# Binder edits against a carbohydrate kinase PfkB domain-containing protein

Target, a carbohydrate kinase PfkB domain-containing protein: MKVLLIGDSCTDKYVYGDARRLSPEAPVPVLESQRTETSRGMTWNVFNNLIAFGVETYMMTNPEDIFKTRYIDEKSNQQILRVDDEPDIEPMSYELPDGKFDAMVISDYNKGFLTQERIFQLVDWFDGPVFVDTKKTTIPGSAYVKINEVEYRKITHYNPETLIITKGGKGAEYKGELYPAEKVNVYDVVGAGDTFLAALTFGYLHYGKVEEAIPLANKAAAIAVSHTGTYVLQEEDVTKILR

Starting binder: MVGNMYIPVSKKEKAKEVLESLKKKYPDAKVDSDISEDDLKKKFLVEIELDGNGKVISALAYPKDR

Backbone model:
Amino acid sequence: MKVLLIGDSCTDKYVYGDARRLSPEAPVPVLESQRTETSRGMTWNVFNNLIAFGVETYMMTNPEDIFKTRYIDEKSNQQILRVDDEPDIEPMSYELPDGKFDAMVISDYNKGFLTQERIFQLVDWFDGPVFVDTKKTTIPGSAYVKINEVEYRKITHYNPETLIITKGGKGAEYKGELYPAEKVNVYDVVGAGDTFLAALTFGYLHYGKVEEAIPLANKAAAIAVSHTGTYVLQEEDVTKILR
Amino acid sequence: MVGNMYIPVSKKEKAKEVLESLKKKYPDAKVDSDISEDDLKKKFLVEIELDGNGKVISALAYPKDR
Repeated sequence: MKVLLIGDSCTDKYVYGDARRLSPEAPVPVLESQRTETSRGMTWNVFNNLIAFGVETYMMTNPEDIFKTRYIDEKSNQQILRVDDEPDIEPMSYELPDGKFDAMVISDYNKGFLTQERIFQLVDWFDGPVFVDTKKTTIPGSAYVKINEVEYRKITHYNPETLIITKGGKGAEYKGELYPAEKVNVYDVVGAGDTFLAALTFGYLHYGKVEEAIPLANKAAAIAVSHTGTYVLQEEDVTKILR
Repeated sequence: MVGNMYIPVSKKEKAKEVLESLKKKYPDAKVDSDISEDDLKKKFLVEIELDGNGKVISALAYPKDR
């Protein structure tokens, strides 16, 4: 299985330290920095989960660095500040790579790498299944589009044959049918949508039908939300999902 | 600079083949490798920089978890 993945990317930074004392300059804590952790975010989360399923994934993304830096008191695990560094992102303007891909995946966080016009061009150009997760309110009718209930309320037109609506703990809806999710202890929903998108893409390529891919994607998302932070599926998780 | 492309490879030999193919197609591109002959890692990335016309400017192969 070989997939072309296109989307916005960022770097998540976590600065841990000791915030026990107040500043003499202002009524704010002083963080004595002790360590920094970084991870690749946004489209990288979709990339890593596709790789976990064994999907050969070519990823295209913005070269500009988007940073989200969180400053955290280590003892309390309390976030005290987040600084967002979001430069202007130049839109994707080049031709797609040569080669055969079994699917295309578009992961659009609306950060500037993908314009509305470019998304429609990509979907029209690609000969095969396309899976789109987008923050935009005009969606392509010839691709499988995965959105949540909040995003669904914002769209005006859609193709009922290709729209998948994620409903959190309830699961997902496709063509008016509810595909229920397993009940799990929810620790963190961050990245669950990316895990769902990756698993949906894999499941479609594996089974040949979206109807069979959605239960697999529900299982994958349930695992992701049962862990803290942005969780990437492990080999043992994929084995359990495929049972 | 208009975009980055990442190609996963599972073998050092495949990464070398990808770099050689890119150098043939784009002779002016900077092509390099941070993969040692003794590297025991199983996962590698080829990071490719593209210009506004989709031409390859540079390519670098390295272990995914570096």

All structures and binding effects described here came from computation, not measurement.

## L45->M

The first variant made the edit L45->M in the binder's third strand, where leucine had rested against the target's helical residues W44 and F47. The predicted effect was negative, and the starting binder remained the working design. No reliable binding pose emerged. Branched leucine may have fitted this aromatic surface better than flexible methionine.

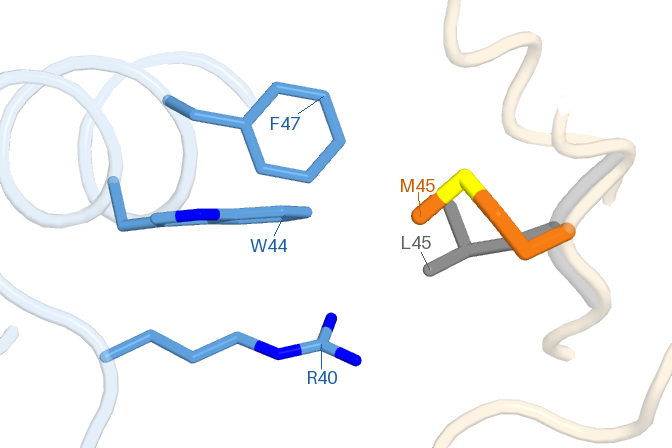
L45->M overlaid on the earlier pose near target R40, W44 and F47, with the old side chain gray, the new one orange and target residues blue. These views use one predicted model apiece and draw its polar contacts as dashes; the text goes by what most predictions agree on, which may be fewer bonds.

## Y6->W

Y6->W enlarged a ring in the binder's first strand. The tyrosine had packed against target W44, M59 and T61 and shared a backbone hydrogen bond with M59. This variant was predicted to bind more weakly and was dropped. Its placement was uncertain, but the indole may have been too bulky for the space.

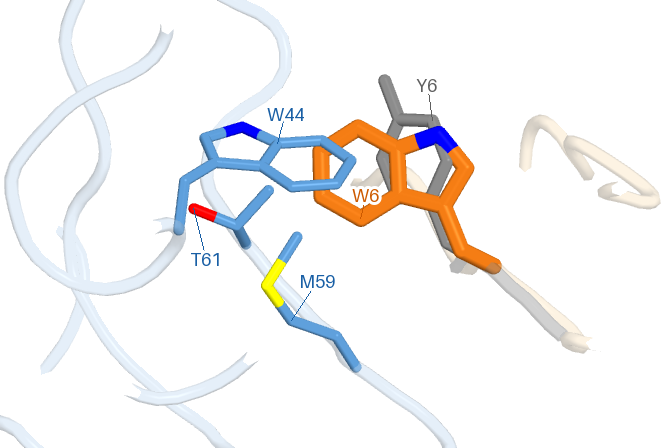
Y6->W overlaid on the earlier pose, with target W44, M59 and T61.

## Y6->D

Y6->D put a short, charged side chain where tyrosine had met target W44, M59 and T61. Predicted affinity fell sharply, so Y6 stayed. The complex could not be modelled with confidence. Aspartate probably gave up the ring's packing while bringing a charge into largely nonpolar surroundings.

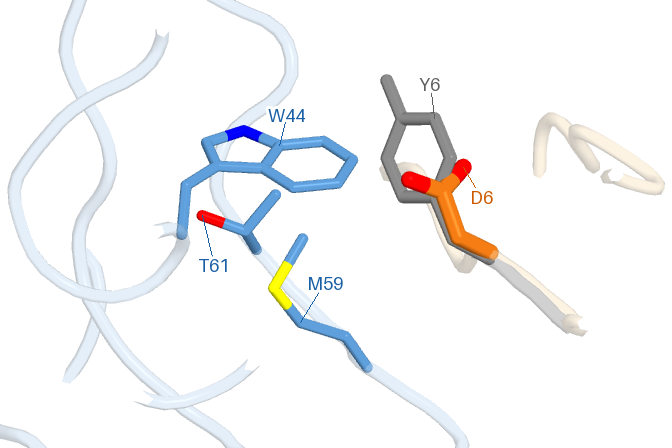
Y6->D overlaid on the earlier pose, with target W44, M59 and T61.

## G54->L

G54->L added a side chain to a binder loop residue that had no consistent contact with the target. The variant underperformed in silico and was set aside. It had no dependable pose, and contacts did not explain the loss. The loop may have needed backbone angles that glycine adopts most easily.

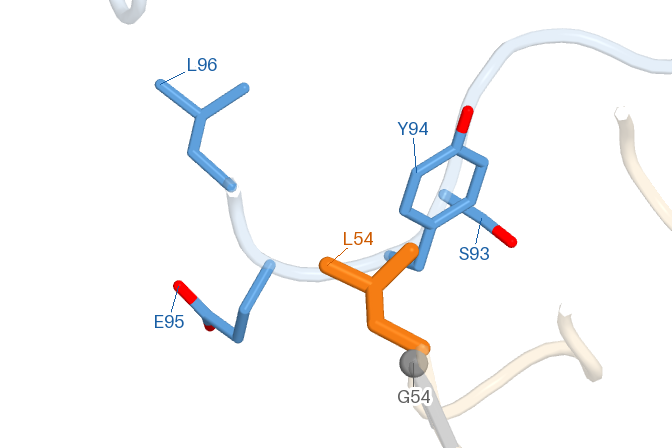
G54->L overlaid on the earlier pose, with target S93, Y94, E95 and L96.

## G3->L/K25->R/G52->H

This variant combined G3->L/K25->R/G52->H. In the binder, first-strand G3 had grazed target T61, P63 and F113, helical K25 had formed a salt bridge with target D98, and loop residue G52 had brushed target S93. Together the edits were predicted to impair binding severely, and none was kept. No clear pose resulted. Crowding at either former glycine was plausible, but no single edit could be blamed.

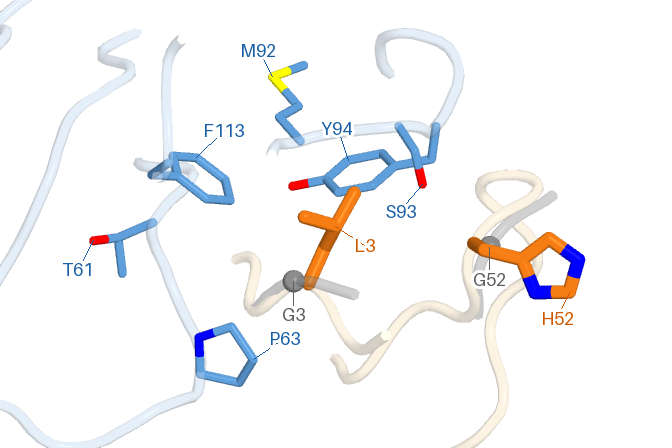
G3->L and G52->H overlaid on the earlier pose, with target T61, P63, S93 and F113.

## I7->A

I7->A trimmed a first-strand binder residue that had leaned on target Y58. Predicted affinity fell, and the working design kept I7. The variant's position on the target was unresolved. Alanine likely offered too little surface to the tyrosine ring, and it also favors strands less than isoleucine does.

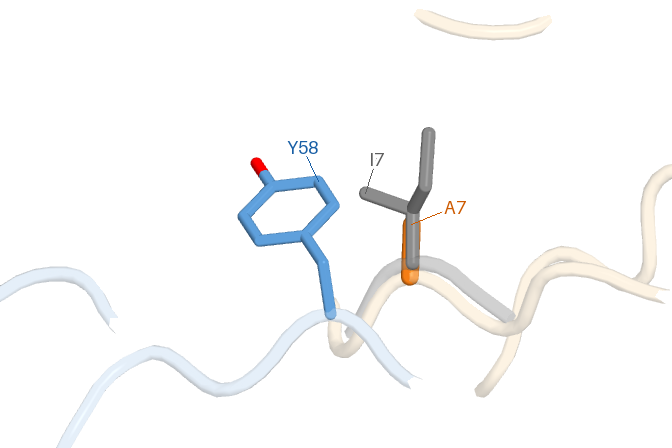
I7->A beside target Y58.

## P8->H

P8->H replaced a proline in the binder's first strand that had packed against target F47, I51 and T57. The variant outperformed the starting binder in silico and became the working design.

H8 still packed against F47 and I51, and now made a backbone-to-backbone hydrogen bond with T57 and a hydrogen bond to the backbone of target V55. Elsewhere, binder Y6 reached target F47, binder V9 met target E56, and binder K43 met target I51. Proline lacks a backbone NH, so replacing it probably let the strand pair further along the target's strand.

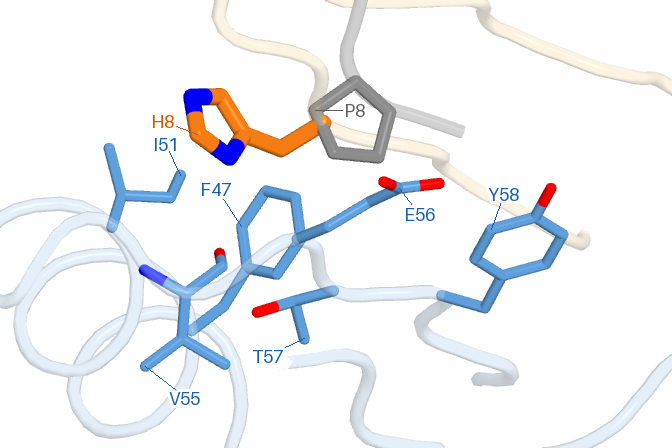
P8->H with target F47, I51, V55 and T57.

## I7->L/G54->N

I7->L/G54->N changed the binder's contact with target Y58 and a loop glycine that had only skimmed target Y94. The predicted effect was strongly negative, and both edits were discarded. No trustworthy pose was found. Losing isoleucine's strand-favoring branch or glycine's flexibility could have been responsible, but the two were not separated.

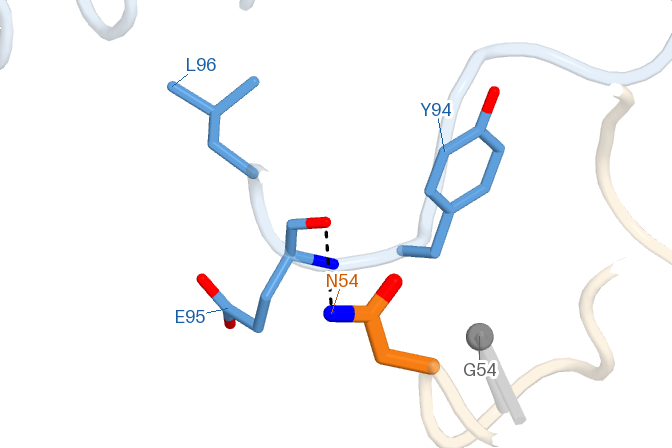
G54->N near target Y94, E95 and L96.

## M5->L

M5->L exchanged one nonpolar side chain for another in the binder's first strand, where methionine had lain against target M60 and P97. Predicted affinity was essentially unchanged, so the working design retained M5. Leucine kept P97 and traded M60 for target Y58, while the binder's Y6 and V9 lost touch with target F47 and E56, respectively. The patch appeared to accept either hydrophobic shape.

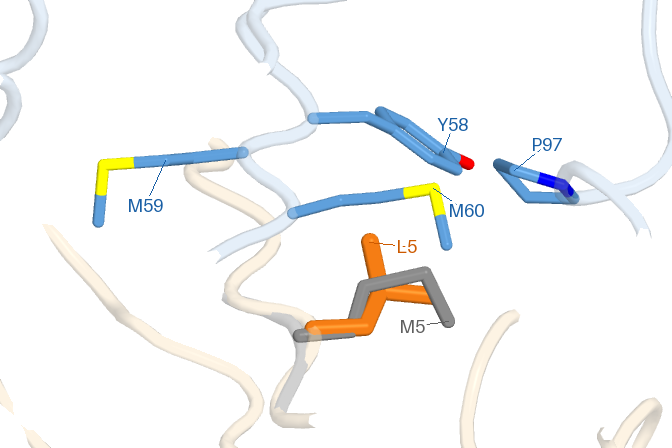
M5->L with target Y58, M60 and P97.

## K43->R/L45->K/G52->S

The next edits were K43->R/L45->K/G52->S. The binder's loop residue K43 had packed against target I51, L45 against target F47, and the backbone of G52 had hydrogen-bonded to target S93. The variant was predicted to bind far more weakly and was not carried forward. Its pose was indeterminate. A charge at binder position 45 may have suited the aromatic surface poorly, though the other edits could have contributed.

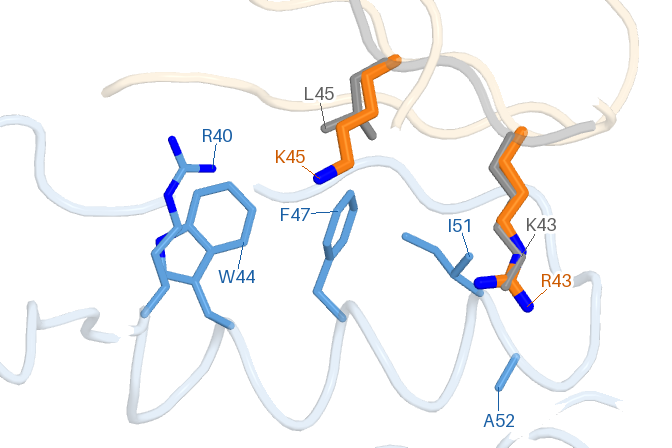
K43->R and L45->K with target W44, F47 and I51.

## N4->L

N4->L altered a first-strand binder residue that had packed against target P63 and shared a backbone hydrogen bond with target T61. The edit was predicted to improve binding and joined H8 in the working design.

L4 kept both contacts, and binder L45 regained target W44. The bond from binder H8 to target V55 disappeared, as did the packing of binder Y6 on target F47 and binder V9 on target E56. Contacts alone did not explain the gain. Leucine may have matched the nonpolar proline ring, or the strand conformation, better than asparagine.

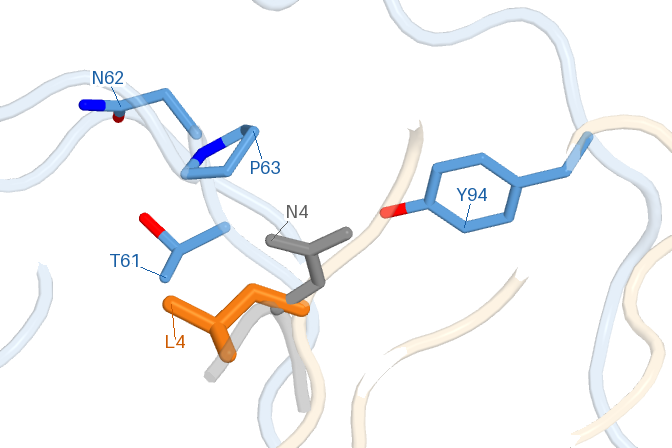
N4->L with target T61, N62 and P63.

## Y6->V

Y6->V placed a small, strand-favoring residue where the binder's tyrosine had contacted target W44, M59 and T61. The variant underperformed badly in silico, leaving the working design as it was. It yielded no credible pose. With tryptophan and aspartate also disfavored, the site seemed to need tyrosine's particular size and shape, not hydrophobicity alone.

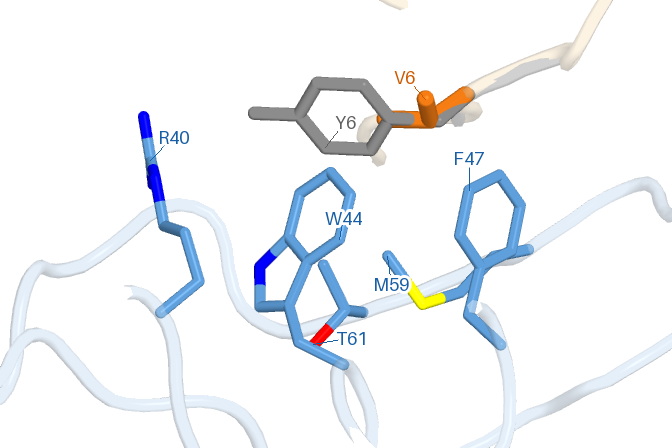
Y6->V overlaid on the earlier pose, with target W44, M59 and T61.

## G3->A/K25->R/G54->D

G3->A/K25->R/G54->D changed two binder glycines that had lightly touched target Y94, along with the lysine paired with target D98. Predicted affinity dropped steeply, and the edits were abandoned. The binding mode was uncertain. Every replacement of G54 had appeared in a disfavored variant, but so had K25->R, which was never tried alone, so the cause stayed open.

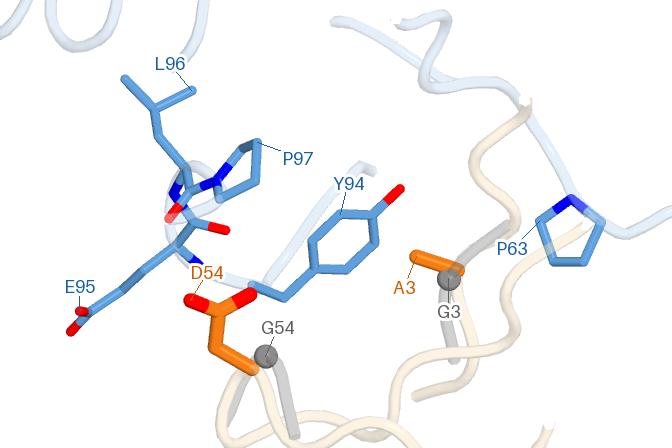
G54->D and G3->A overlaid on the earlier pose, with target P63, Y94, E95 and P97.

## K64->Y/R66->N

K64->Y/R66->N removed two positive charges from the binder's C-terminal loop. K64 had hydrogen-bonded to target N48, while R66 had no lasting partner. The predicted effect was positive, and both edits entered the working design.

Y64 preserved the bond to N48 and also packed against target W44 and I51, and N66 settled against N48. Fuller coverage of this target helix probably helped, although neither edit could be credited individually.

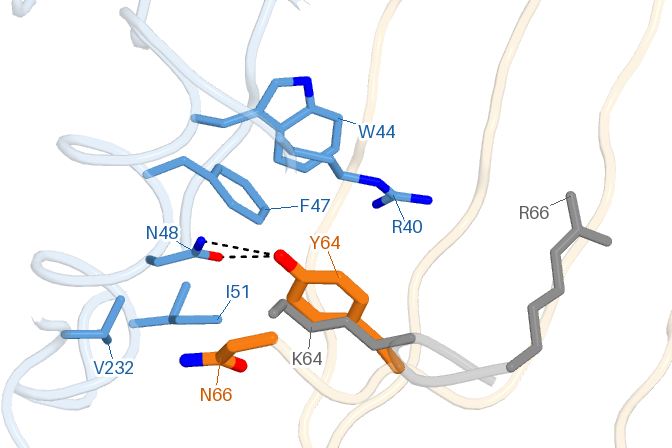
K64->Y/R66->N with target W44, N48 and I51.

## V2->E/G3->T/K43->H

This variant carried V2->E/G3->T/K43->H. The binder's V2 and G3 had made only glancing contact with target P63, and its K43 no longer had a steady partner. The variant was predicted to bind more tightly, and all three edits were adopted.

T3 packed against target M60 and F113, whereas E2 only grazed P63 and H43 only brushed target I51. Threonine suits strands and offers a methyl group for packing, which made it a plausible contributor, but it was not tested separately.

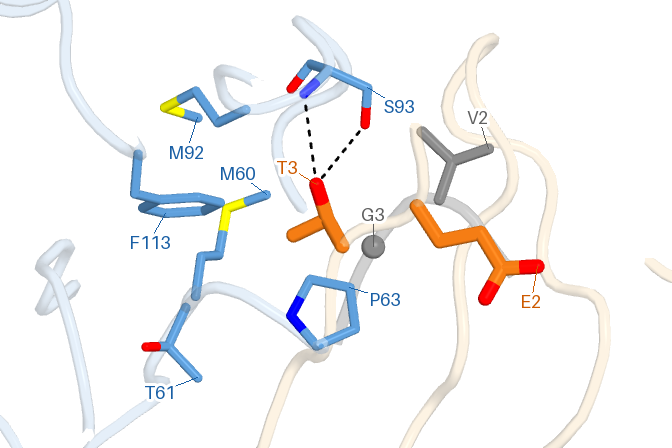
G3->T and V2->E with target M60, P63 and F113.

## The final design and what the target favors

The best design carried V2->E/G3->T/N4->L/P8->H/K43->H/K64->Y/R66->N. It was predicted to bind far more tightly than the starting binder, with a confidently modelled interface.

Final binder: METLMYIHVSKKEKAKEVLESLKKKYPDAKVDSDISEDDLKKHFLVEIELDGNGKVISALAYPYDN

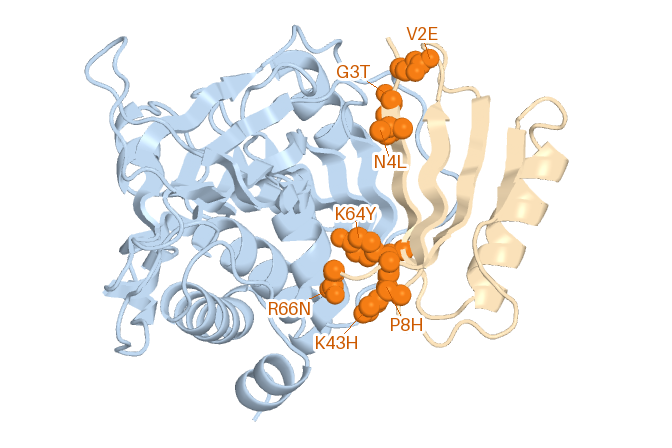
The whole final complex, with the target pale blue, the binder pale orange and side chains that differ from the start as orange spheres.

The predictions favored a binder strand paired with the target's strand, through backbone bonds from binder positions 4, 6 and 8 to target T61, M59 and T57. Along it they favored leucine at 4 against target P63, methionine or leucine at 5 against P97, tyrosine at 6 against W44, M59 and T61, isoleucine at 7 against Y58, and histidine over proline at 8 beside F47 and I51. Threonine at 3, against M60 and F113, had support only in combination.

On the target's helix, the predictions favored binder L45 against W44 and F47, and Y64 and N66 together around N48 and I51. Binder K25 and K42 formed modelled salt bridges with target D98 and E235, and binder Y62 hydrogen-bonded to target R40, though the value of these contacts was never isolated.

The predictions argued against enlarging, shrinking or charging binder Y6, trimming I7, swapping L45 for methionine, or putting leucine in place of G54. Replacing binder G52 or K25 was disfavored only alongside other edits, so those cautions were less certain.